# Mutating an antibody Fv against a DUF7302 family protein

The target is a DUF7302 family protein from Alcaligenaceae, possibly just one domain of it.

Target sequence: MQIKTLWGFEDDSRKLGTDESRVRAGVTFTDVDPKYGHELISKGLAEEVKEAPKAAPKTTKPAAPTETK

Starting Fv, with each chain numbered sequentially: VH: QVQLKESGPGLVAPSQSLSITCTVSGFPLKGAIISWIRQPPGKGLEWLGVIEITGDAYYNSAFLSRLSISKDNSKSQVFLKMNSLQTDDTAIYYCVRLDKLKLDVWGAGTTVTVSS VL: DVLMTQTPLSLPVSLGDQASISCRSSQSLLTSSGENRLEWYLQKPGQSPQLLIYKASNRFSGVPDRFSGSGSGTDFTLKINRVEAEDLGLYYCFQILDMIGTFGGGTKLEIK

Computed backbone of the complex, before any changes:
């Protein structure tokens, strides 16, 4: 899963794959273990990042933002 | 029992600095996020800043030049320092825990009066 | 910083009335996860504020169902169906996107 950190914290378990235990606020991580990602979200330390909806697929008509979940 | 307690000077002269200590108990400060909020007399709540788990602080832009937030995890204390006080800095000052994106536990507040 | 504009400043009501409080933000509070990060707090006389609504529309635990939140993006509303005496006090909207929090100016709900 993909997450964005909302606050800085210490990732002593290194589950985010960083070189250091310190994790900064506002950073996006890809390929996060879903169990760990949901744990961070439940603590209010991260939010899930959904893939952004694409505008204007193969048609020339702009697509409205997709309400994907 | 989760508590936050503010301790401040009460009365401060204009142009002087304010120092307030927030002492937390019932939870480890090391893993916590603490915000400072004030309420001037007869007015609404004003958010001042926050100190996050790692010790980085973020401030309301109106206070950025004169506000400093720090902590000592081993003492369970968070510190607010505000320079260049004026009379409109008179308020009740709160420290508040931010947990799971919610301001869930508030101190009782400490009244600071800025007067000659 | 995100400006939060709250109206009205004072809202006199009779008990049993519906009350409606508006909050407008200077920036969208809709996150990439599809959540609106807008909270409502009540400060009763002589008390610290307490959380009522989070994520624009979710009632916090123990909050009566006569409280409801709605809105998205920049425009949000708190409604109180059938105001009771314990609902009187100061109401605030609040956001904390990107580590910087902002309160609305407050709305005093009071008896006519």
């Amino acid at each position: 899963m993909q997450i964005k950190t909302l606050w800085g914290f210490e990732d002593d378990s290194r589950k985010l794959g960083t070189d250091e235990s310190r994790v900064r606020a506002g950073v996006t991580f890809t390929d996060v273990d879903p169990k760990y990602g949901h744990e961070l979200i439940s603590k209010g330390l991260a939010e899930e990042v959904k893939e952004a909806p694409k505008a204007a697929p193969k048609t020339t008509k702009p697509a409205a933002p997709t309400e994907t979940k | 029992q989760v508590q936050l307690k503010e301790s401040g000077p009460g009365l401060v002269a204009p142009s002087q600095s304010l120092s307030i200590t927030c002492t937390v108990s019932g939870f480890p400060l090391k893993g916590a996020i603490i915000s400072w909020i004030r309420q001037p007399p007869g007015k609404g709540l004003e958010w001042l800043g926050v100190i996050e788990i790692t010790g980085d602080a973020y401030y309301n832009s109106a206070f950025l030049s004169r506000l400093s937030i720090s902590k000592d995890n081993s003492k369970s204390q968070v510190f607010l320092k505000m320079n260049s006080l004026q009379t409109d800095d008179t308020a009740i000052y709160y420290c508040v825990r931010l947990d799971k994106l919610k301001l869930d536990v508030w101190g009782a507040g400490t009244t600071v009066t800025v007067s000659s | 910083d995100v400006l939060m504009t709250q109206t009205p400043l004072s809202l006199p009501v009779s008990l049993g009335d519906q009350a409606s409080i508006s909050c407008r933000s200077s920036q969208s509070l809709l996150t990439s996860s599809g959540e609106n990060r807008l909270e409502w707090y009540l400060q009763k006389p002589g008390q610290s504020p307490q959380l009522l609504i989070y994520k624009a529309s979710n009632r916090f635990s123990g909050v009566p169902d006569r409280f409801s939140g709605s809105g998205s993006g920049t425009d949000f509303t708190l409604k109180i169906n059938r105001v009771e005496a314990e609902d009187l006090g100061l109401y605030y909207c609040f956001q904390i996107l990107d580590m910087i929090g902002t309160f609305g100016g407050g709305t005093k709900l009071e008896i006519k």

All structures and binding changes here are computational predictions, not experimental observations.

1. With threonine in place of heavy-chain Glu52, the binder is predicted to fall far short of its parent, the best design so far. In CDR-H2, the glutamate rests against the target's Trp7 and hydrogen-bonds to the backbone of Gly8. The variant cannot be placed on the target reliably. A likely reason is that threonine lacks the carboxylate that accepts this bond, so Glu52 stays.

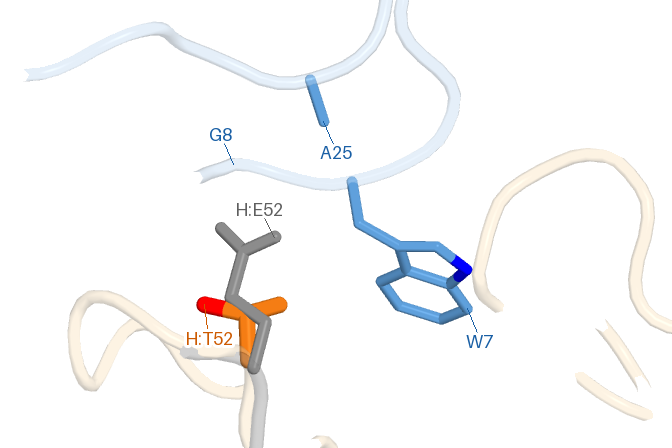
Threonine in place of heavy-chain Glu52, overlaid on the parent's pose near target Trp7, Gly8 and Ala25, with the old side chain gray, the new one orange and target residues blue. Dashes in these pictures mark polar contacts in a single prediction; the discussion ignores those that don't recur across predictions.

2. For tyrosine in place of heavy-chain Ile33, predicted affinity declines sharply. This CDR-H1 isoleucine is one of several nonpolar side chains gathered around the target's Trp7, and with tyrosine no dependable pose emerges. The larger, rigid ring may crowd the space the tryptophan needs. The parent is unchanged.

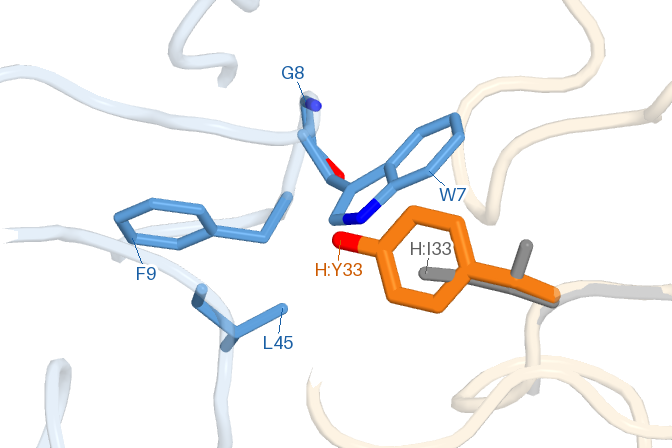
Tyrosine in place of heavy-chain Ile33, overlaid on the parent's pose near target Trp7, Gly8, Phe9 and Leu45.

3. Threonine in place of heavy-chain Asp56, together with isoleucine in place of light-chain Ser32, has a favorable predicted effect. Position 56 gives up a salt bridge with the target's Arg22 and makes no lasting contact. In CDR-L1, where serine only grazed target residues Glu47 to Lys50, isoleucine lies against Lys4, Glu47 and Val49, plausibly using the nonpolar stems of the charged residues as well as the valine. The pose moves, and heavy-chain Tyr58 meets the target's Trp7. We cannot assign the gain to either mutation, and both enter the new parent.

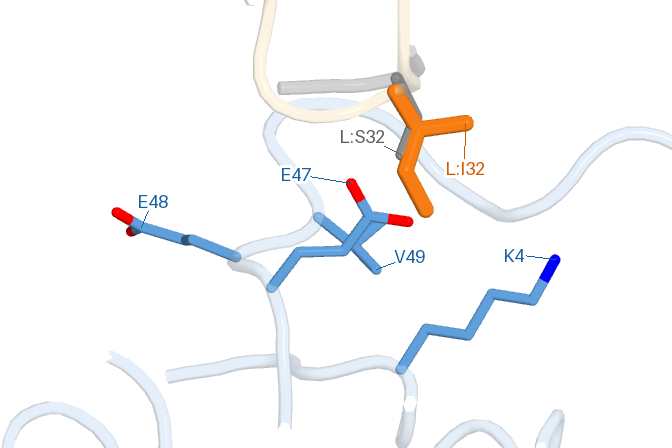
Isoleucine in place of light-chain Ser32 near target Lys4, Glu47, Glu48 and Val49, with the old binder overlaid on the new pose.

4. Next comes valine in place of heavy-chain Gly55, and the prediction is reduced binding. Glycine just brushes Thr68 in the target's tail, and valine does little more, brushing Thr68 and Lys69. Elsewhere, heavy-chain Leu101 loses its contact with target Gly44. A branched side chain may fit poorly in this part of CDR-H2 and disturb how the Fv sits. The mutation is dropped.

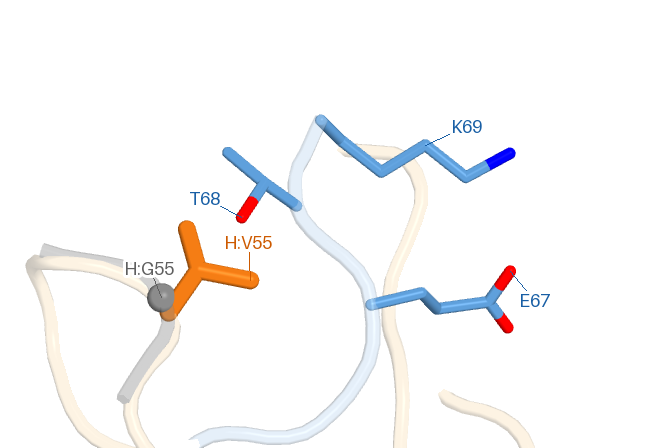
Valine in place of heavy-chain Gly55, with target Glu67, Thr68 and Lys69.

5. With lysine in place of heavy-chain Tyr59, the binder is expected to perform like the parent. The tyrosine, at the far end of CDR-H2, only skims the target's Pro62. Lysine finds no consistent partner, and the pose shifts. The ring apparently contributes little and the charge adds nothing, so we keep the parent.

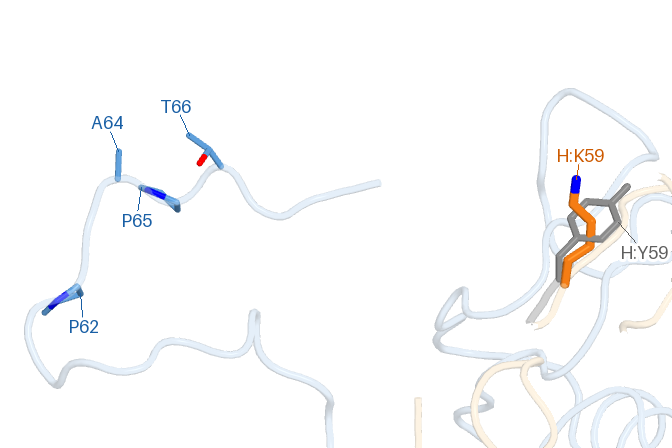
Lysine in place of heavy-chain Tyr59, with target Pro62, Ala64, Pro65 and Thr66.

6. For isoleucine in place of heavy-chain Thr54, computed affinity improves. Threonine already sits against the target's Gly8, Phe9 and Arg22; isoleucine keeps these contacts and reaches Arg24. Both side chains branch near the backbone, but isoleucine is longer and has no hydroxyl, which probably suits a surface made of an aromatic ring and arginine stems. The gain comes even though light-chain Ser33 loses its hydrogen bond to target Glu47 and light-chain Arg37 comes away from target Leu6. Ile54 joins the parent.

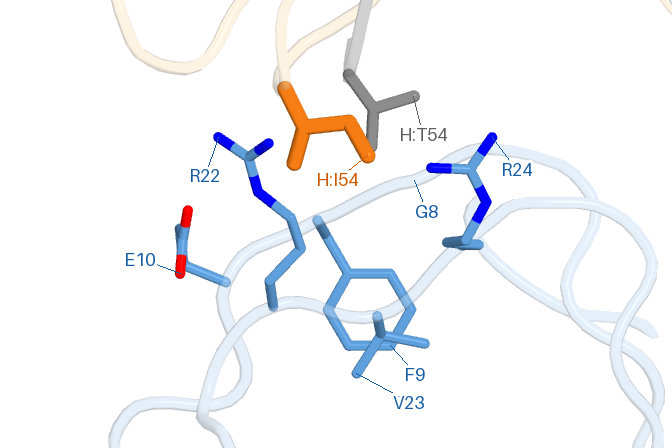
Isoleucine in place of heavy-chain Thr54, with target Gly8, Phe9, Arg22 and Arg24.

7. Aspartate in place of heavy-chain Thr56, a return to the starting residue, has essentially no predicted effect. Where threonine had no stable contact, aspartate forms salt bridges with the target's Arg22 and Arg24 in a shifted pose. Exposed charges must shed water to pair up, and that cost may cancel the attraction. This also suggests that removing the aspartate was not, on its own, behind the gain in step 3. Thr56 stays.

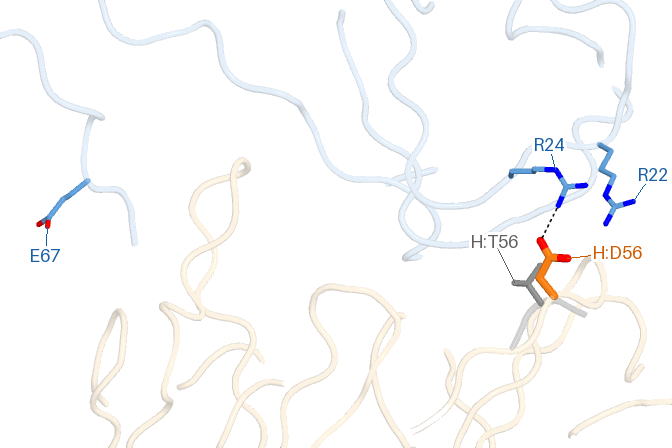
Aspartate in place of heavy-chain Thr56, with target Arg22, Arg24 and Glu67.

8. We pair asparagine in place of heavy-chain Thr56 with tryptophan in place of light-chain Asp98, and the prediction is greatly reduced binding. Neither original residue, in CDR-H2 and CDR-L3 respectively, holds a steady contact with the target, and the variant has no trustworthy pose. The contacts therefore offer no explanation, and this step cannot separate the mutations. Neither is kept.

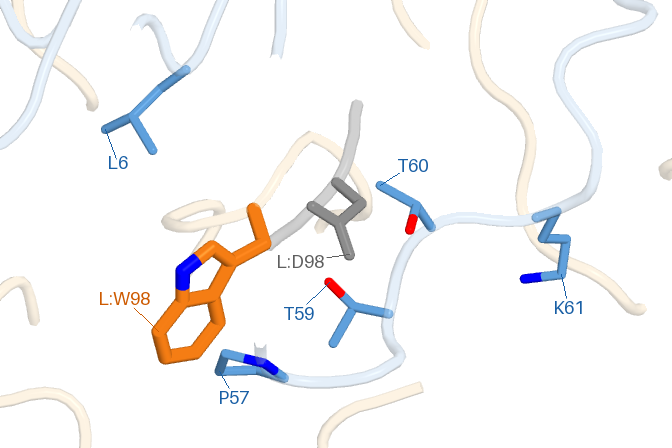
Tryptophan in place of light-chain Asp98, with target Leu6, Pro57, Thr59, Thr60 and Lys61.

9. With alanine in place of light-chain Ile32, the binder is predicted to match the parent. Isoleucine's packing against target Lys4, Glu47 and Val49 gives way to glancing contact with Glu47 and Glu48, and the pose adjusts. That packing looks dispensable, at least with heavy-chain Ile54 present, so we cannot simply credit it for step 3 either. The parent retains Ile32.

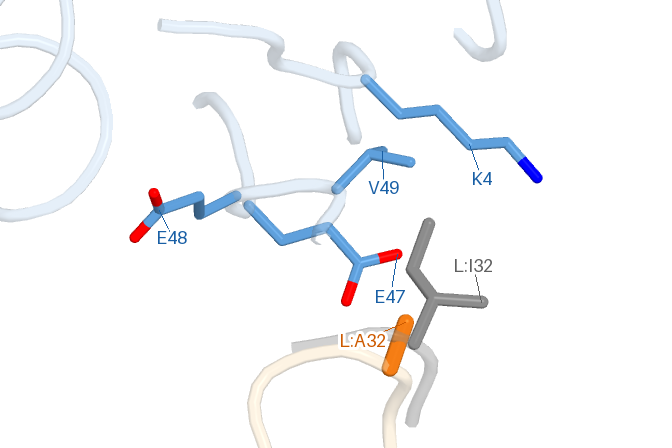
Alanine in place of light-chain Ile32, with target Lys4, Glu47, Glu48 and Val49.

10. For leucine in place of heavy-chain Tyr59, modelled affinity holds steady. Both residues only graze the target's Thr66, though the pose moves. Aromatic, positively charged and aliphatic side chains have now fared alike here, as one would expect at the fringe of an interface. Tyr59 remains.

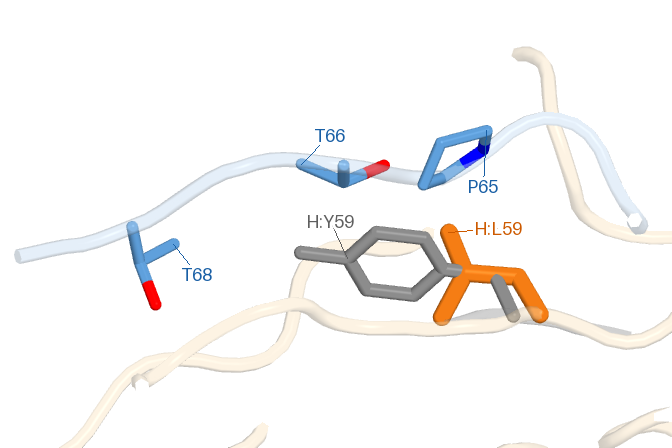
Leucine in place of heavy-chain Tyr59, with target Pro65, Thr66 and Thr68.

11. Leucine in place of light-chain Asp98 has a strongly unfavorable predicted effect. The aspartate has no regular target partner, yet replacing it alone leaves the complex without a reliable pose. Its role may be indirect, perhaps shaping CDR-L3 so that the nearby Ile96 and Met99 can meet the target's Trp7. The same loss could account for step 8. We keep Asp98.

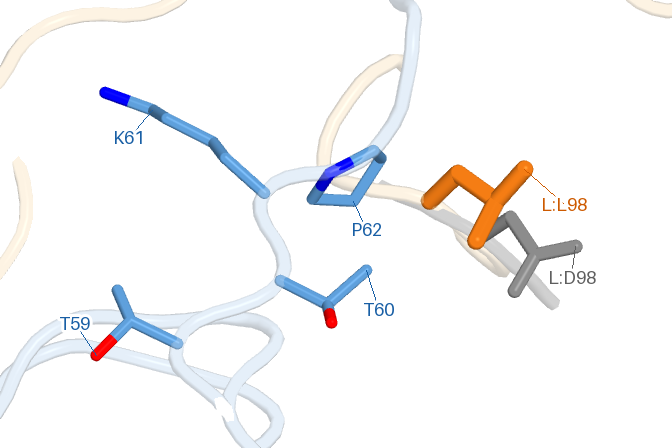
Leucine in place of light-chain Asp98, with target Thr59, Thr60, Lys61 and Pro62.

12. Now we try valine in place of heavy-chain Leu101, and the prediction is much weaker binding. From CDR-H3, leucine nestles against the target's Leu6 and Gly44, while the valine variant cannot be positioned with confidence. Valine is also nonpolar, but it is shorter and branches earlier, so reach and shape probably matter here. Leu101 stays.

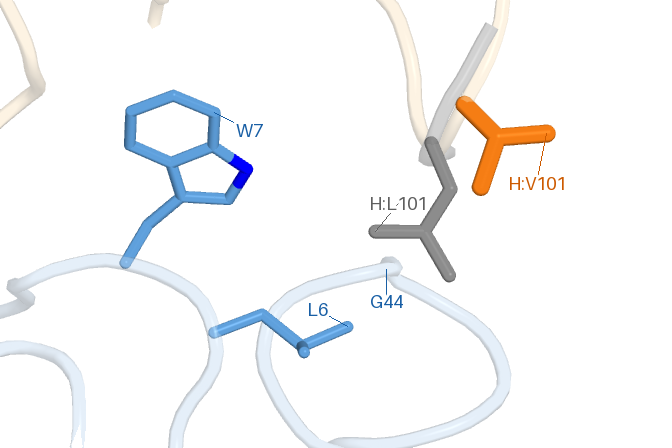
Valine in place of heavy-chain Leu101, with target Leu6, Trp7 and Gly44.

13. With alanine in place of light-chain Leu97, the binder is expected to do about as well as the parent. The pose shifts, but neither residue engages the target consistently. Unlike its CDR-L3 neighbor Asp98, this side chain seems to have no important indirect role. The parent carries on unchanged.

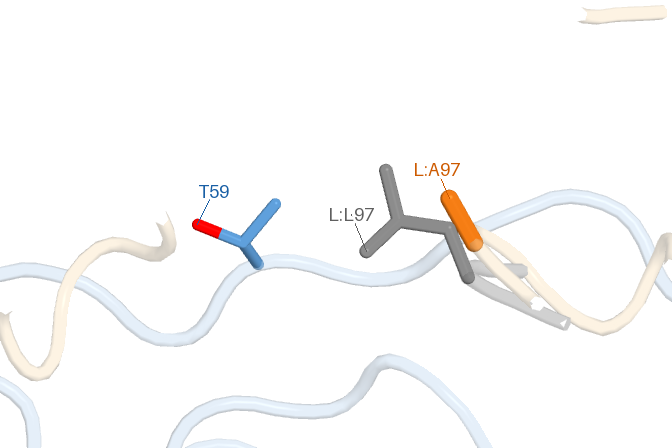
Alanine in place of light-chain Leu97, with target Thr59.

14. For aspartate in place of heavy-chain Tyr58, combined with histidine in place of light-chain Asp98, predicted affinity drops steeply. Tyrosine lies against the target's Trp7, whereas the short, charged aspartate scarcely reaches it in the altered pose. Histidine, like the residue it replaces, makes no persistent contact. Losing aromatic packing could hurt, but position 98 is already known to be sensitive, so either mutation or both may be responsible. Both are discarded.

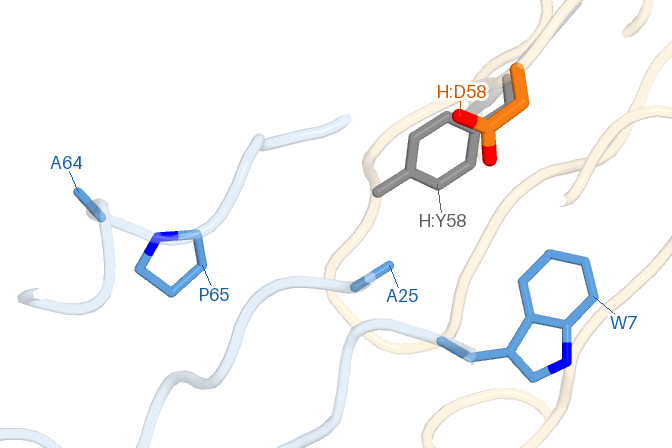
Aspartate in place of heavy-chain Tyr58, with target Trp7, Ala25, Ala64 and Pro65.

15. Valine in place of light-chain Ile32 has a neutral predicted effect. It preserves the packing on target Lys4, Glu47 and Val49 and adds a backbone-to-backbone hydrogen bond with Lys50. As the pose shifts, light-chain Ser33 regains its hydrogen bond to target Glu47, while heavy-chain Tyr58 and Tyr59 meet target Thr66 and Lys69 respectively. These extra contacts bring no gain, perhaps because several involve a tail that is likely to be flexible. Ile32 stays.

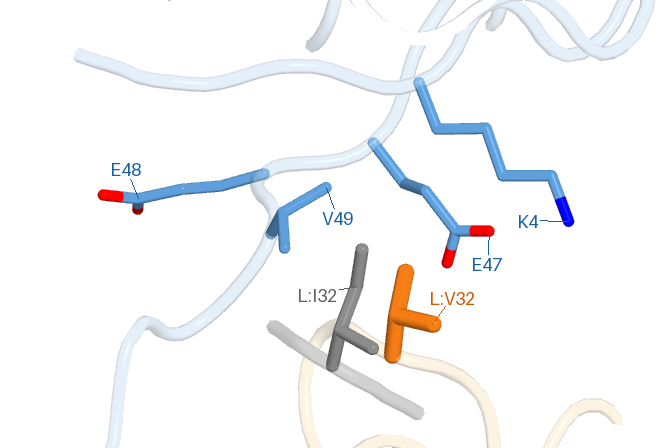
Valine in place of light-chain Ile32, with target Lys4, Glu47, Glu48 and Val49.

16. We turn to alanine in place of heavy-chain Gly55, and the prediction is enhanced binding. Neither residue has a stable target contact, so the interface does not explain the result. A methyl group may restrict the backbone and steady CDR-H2 beside Ile54, without the branched bulk of the valine tried on an earlier parent. Ala55 is carried forward.

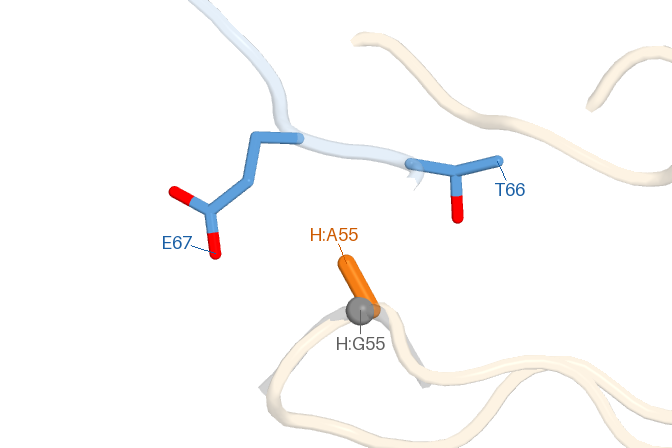
Alanine in place of heavy-chain Gly55 near target Thr66 and Glu67, with the old binder overlaid on the new pose.

17. With serine in place of heavy-chain Ala57, the binder is computed to be on a par with the parent. This CDR-H2 alanine lightly touches the target's Pro62 and Ala63, and serine has no lasting contact. Little seems to be lost, and the added hydroxyl finds no target partner. We keep Ala57.

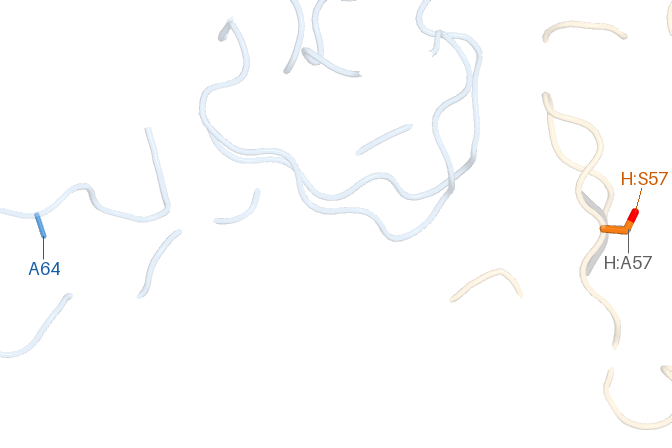
Serine in place of heavy-chain Ala57, with target Ala64.

18. For aspartate in place of heavy-chain Glu52, predicted affinity is about unchanged. Aspartate keeps the contact with target Trp7 and the hydrogen bond to the Gly8 backbone, and it also packs against Gly8. The pose shifts, bringing heavy-chain Ile53 against target Leu45. Set beside the threonine of step 1, this suggests that the carboxylate matters more than the length of the side chain carrying it. The parent keeps Glu52.

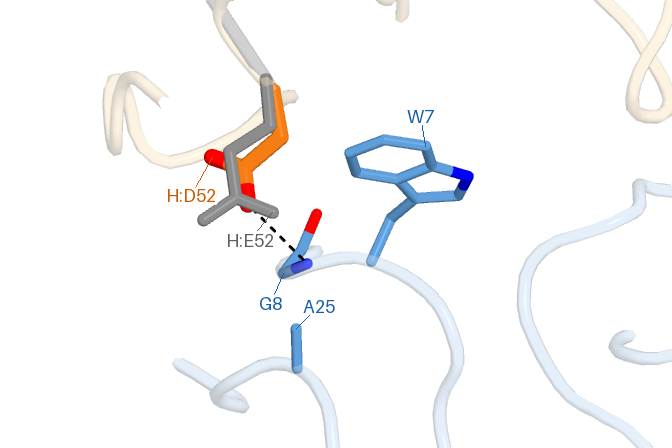
Aspartate in place of heavy-chain Glu52, with target Trp7, Gly8 and Ala25.

The best design overall comes from step 16. It differs from the start by heavy-chain Ile54, Ala55 and Thr56 and light-chain Ile32. It is predicted to bind far better than the starting Fv, though its modelled interface carries only moderate confidence.

Final Fv: VH: QVQLKESGPGLVAPSQSLSITCTVSGFPLKGAIISWIRQPPGKGLEWLGVIEIIATAYYNSAFLSRLSISKDNSKSQVFLKMNSLQTDDTAIYYCVRLDKLKLDVWGAGTTVTVSS VL: DVLMTQTPLSLPVSLGDQASISCRSSQSLLTISGENRLEWYLQKPGQSPQLLIYKASNRFSGVPDRFSGSGSGTDFTLKINRVEAEDLGLYYCFQILDMIGTFGGGTKLEIK

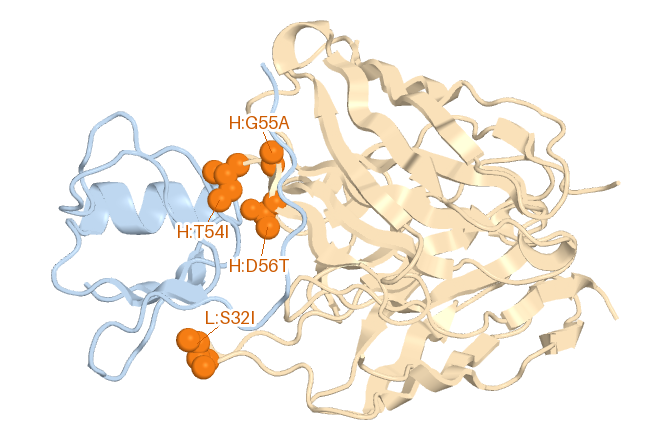
The whole final complex, with the target pale blue, the binder pale orange and the side chains that differ from the start as orange spheres.

What does this target want from a binder? The predictions favor a close, largely nonpolar fit around its Trp7, supplied by heavy-chain Ile33, Val50, Tyr58 and Leu98 and light-chain Ile96 and Met99. Beside that, they favor glutamate or aspartate at heavy-chain 52 to bond with the target's Gly8 backbone, and leucine at heavy-chain 101 to reach target Leu6 and Gly44. Isoleucine is preferred to threonine at heavy-chain 54, where it covers target Gly8, Phe9 and Arg22, and alanine does best at 55.

Other contacts appear in the final model but were never tested by mutation. Heavy-chain Ile53 and Lys100 rest on target Phe9 and Lys43 respectively, while light-chain Thr31 and Arg37 hold target Glu47 by a hydrogen bond and a salt bridge.

The predictions argue against tyrosine at heavy-chain 33, threonine at 52, and valine at 55 or 101. They also favor leaving light-chain Asp98 alone, since every variant replacing it fares far worse despite its lack of steady contact. Heavy-chain 57 and 59 and light-chain 32 and 97 tolerate the alternatives tried, and neither salt bridges from heavy-chain 56 nor extra contacts with the target's tail bring a predicted gain.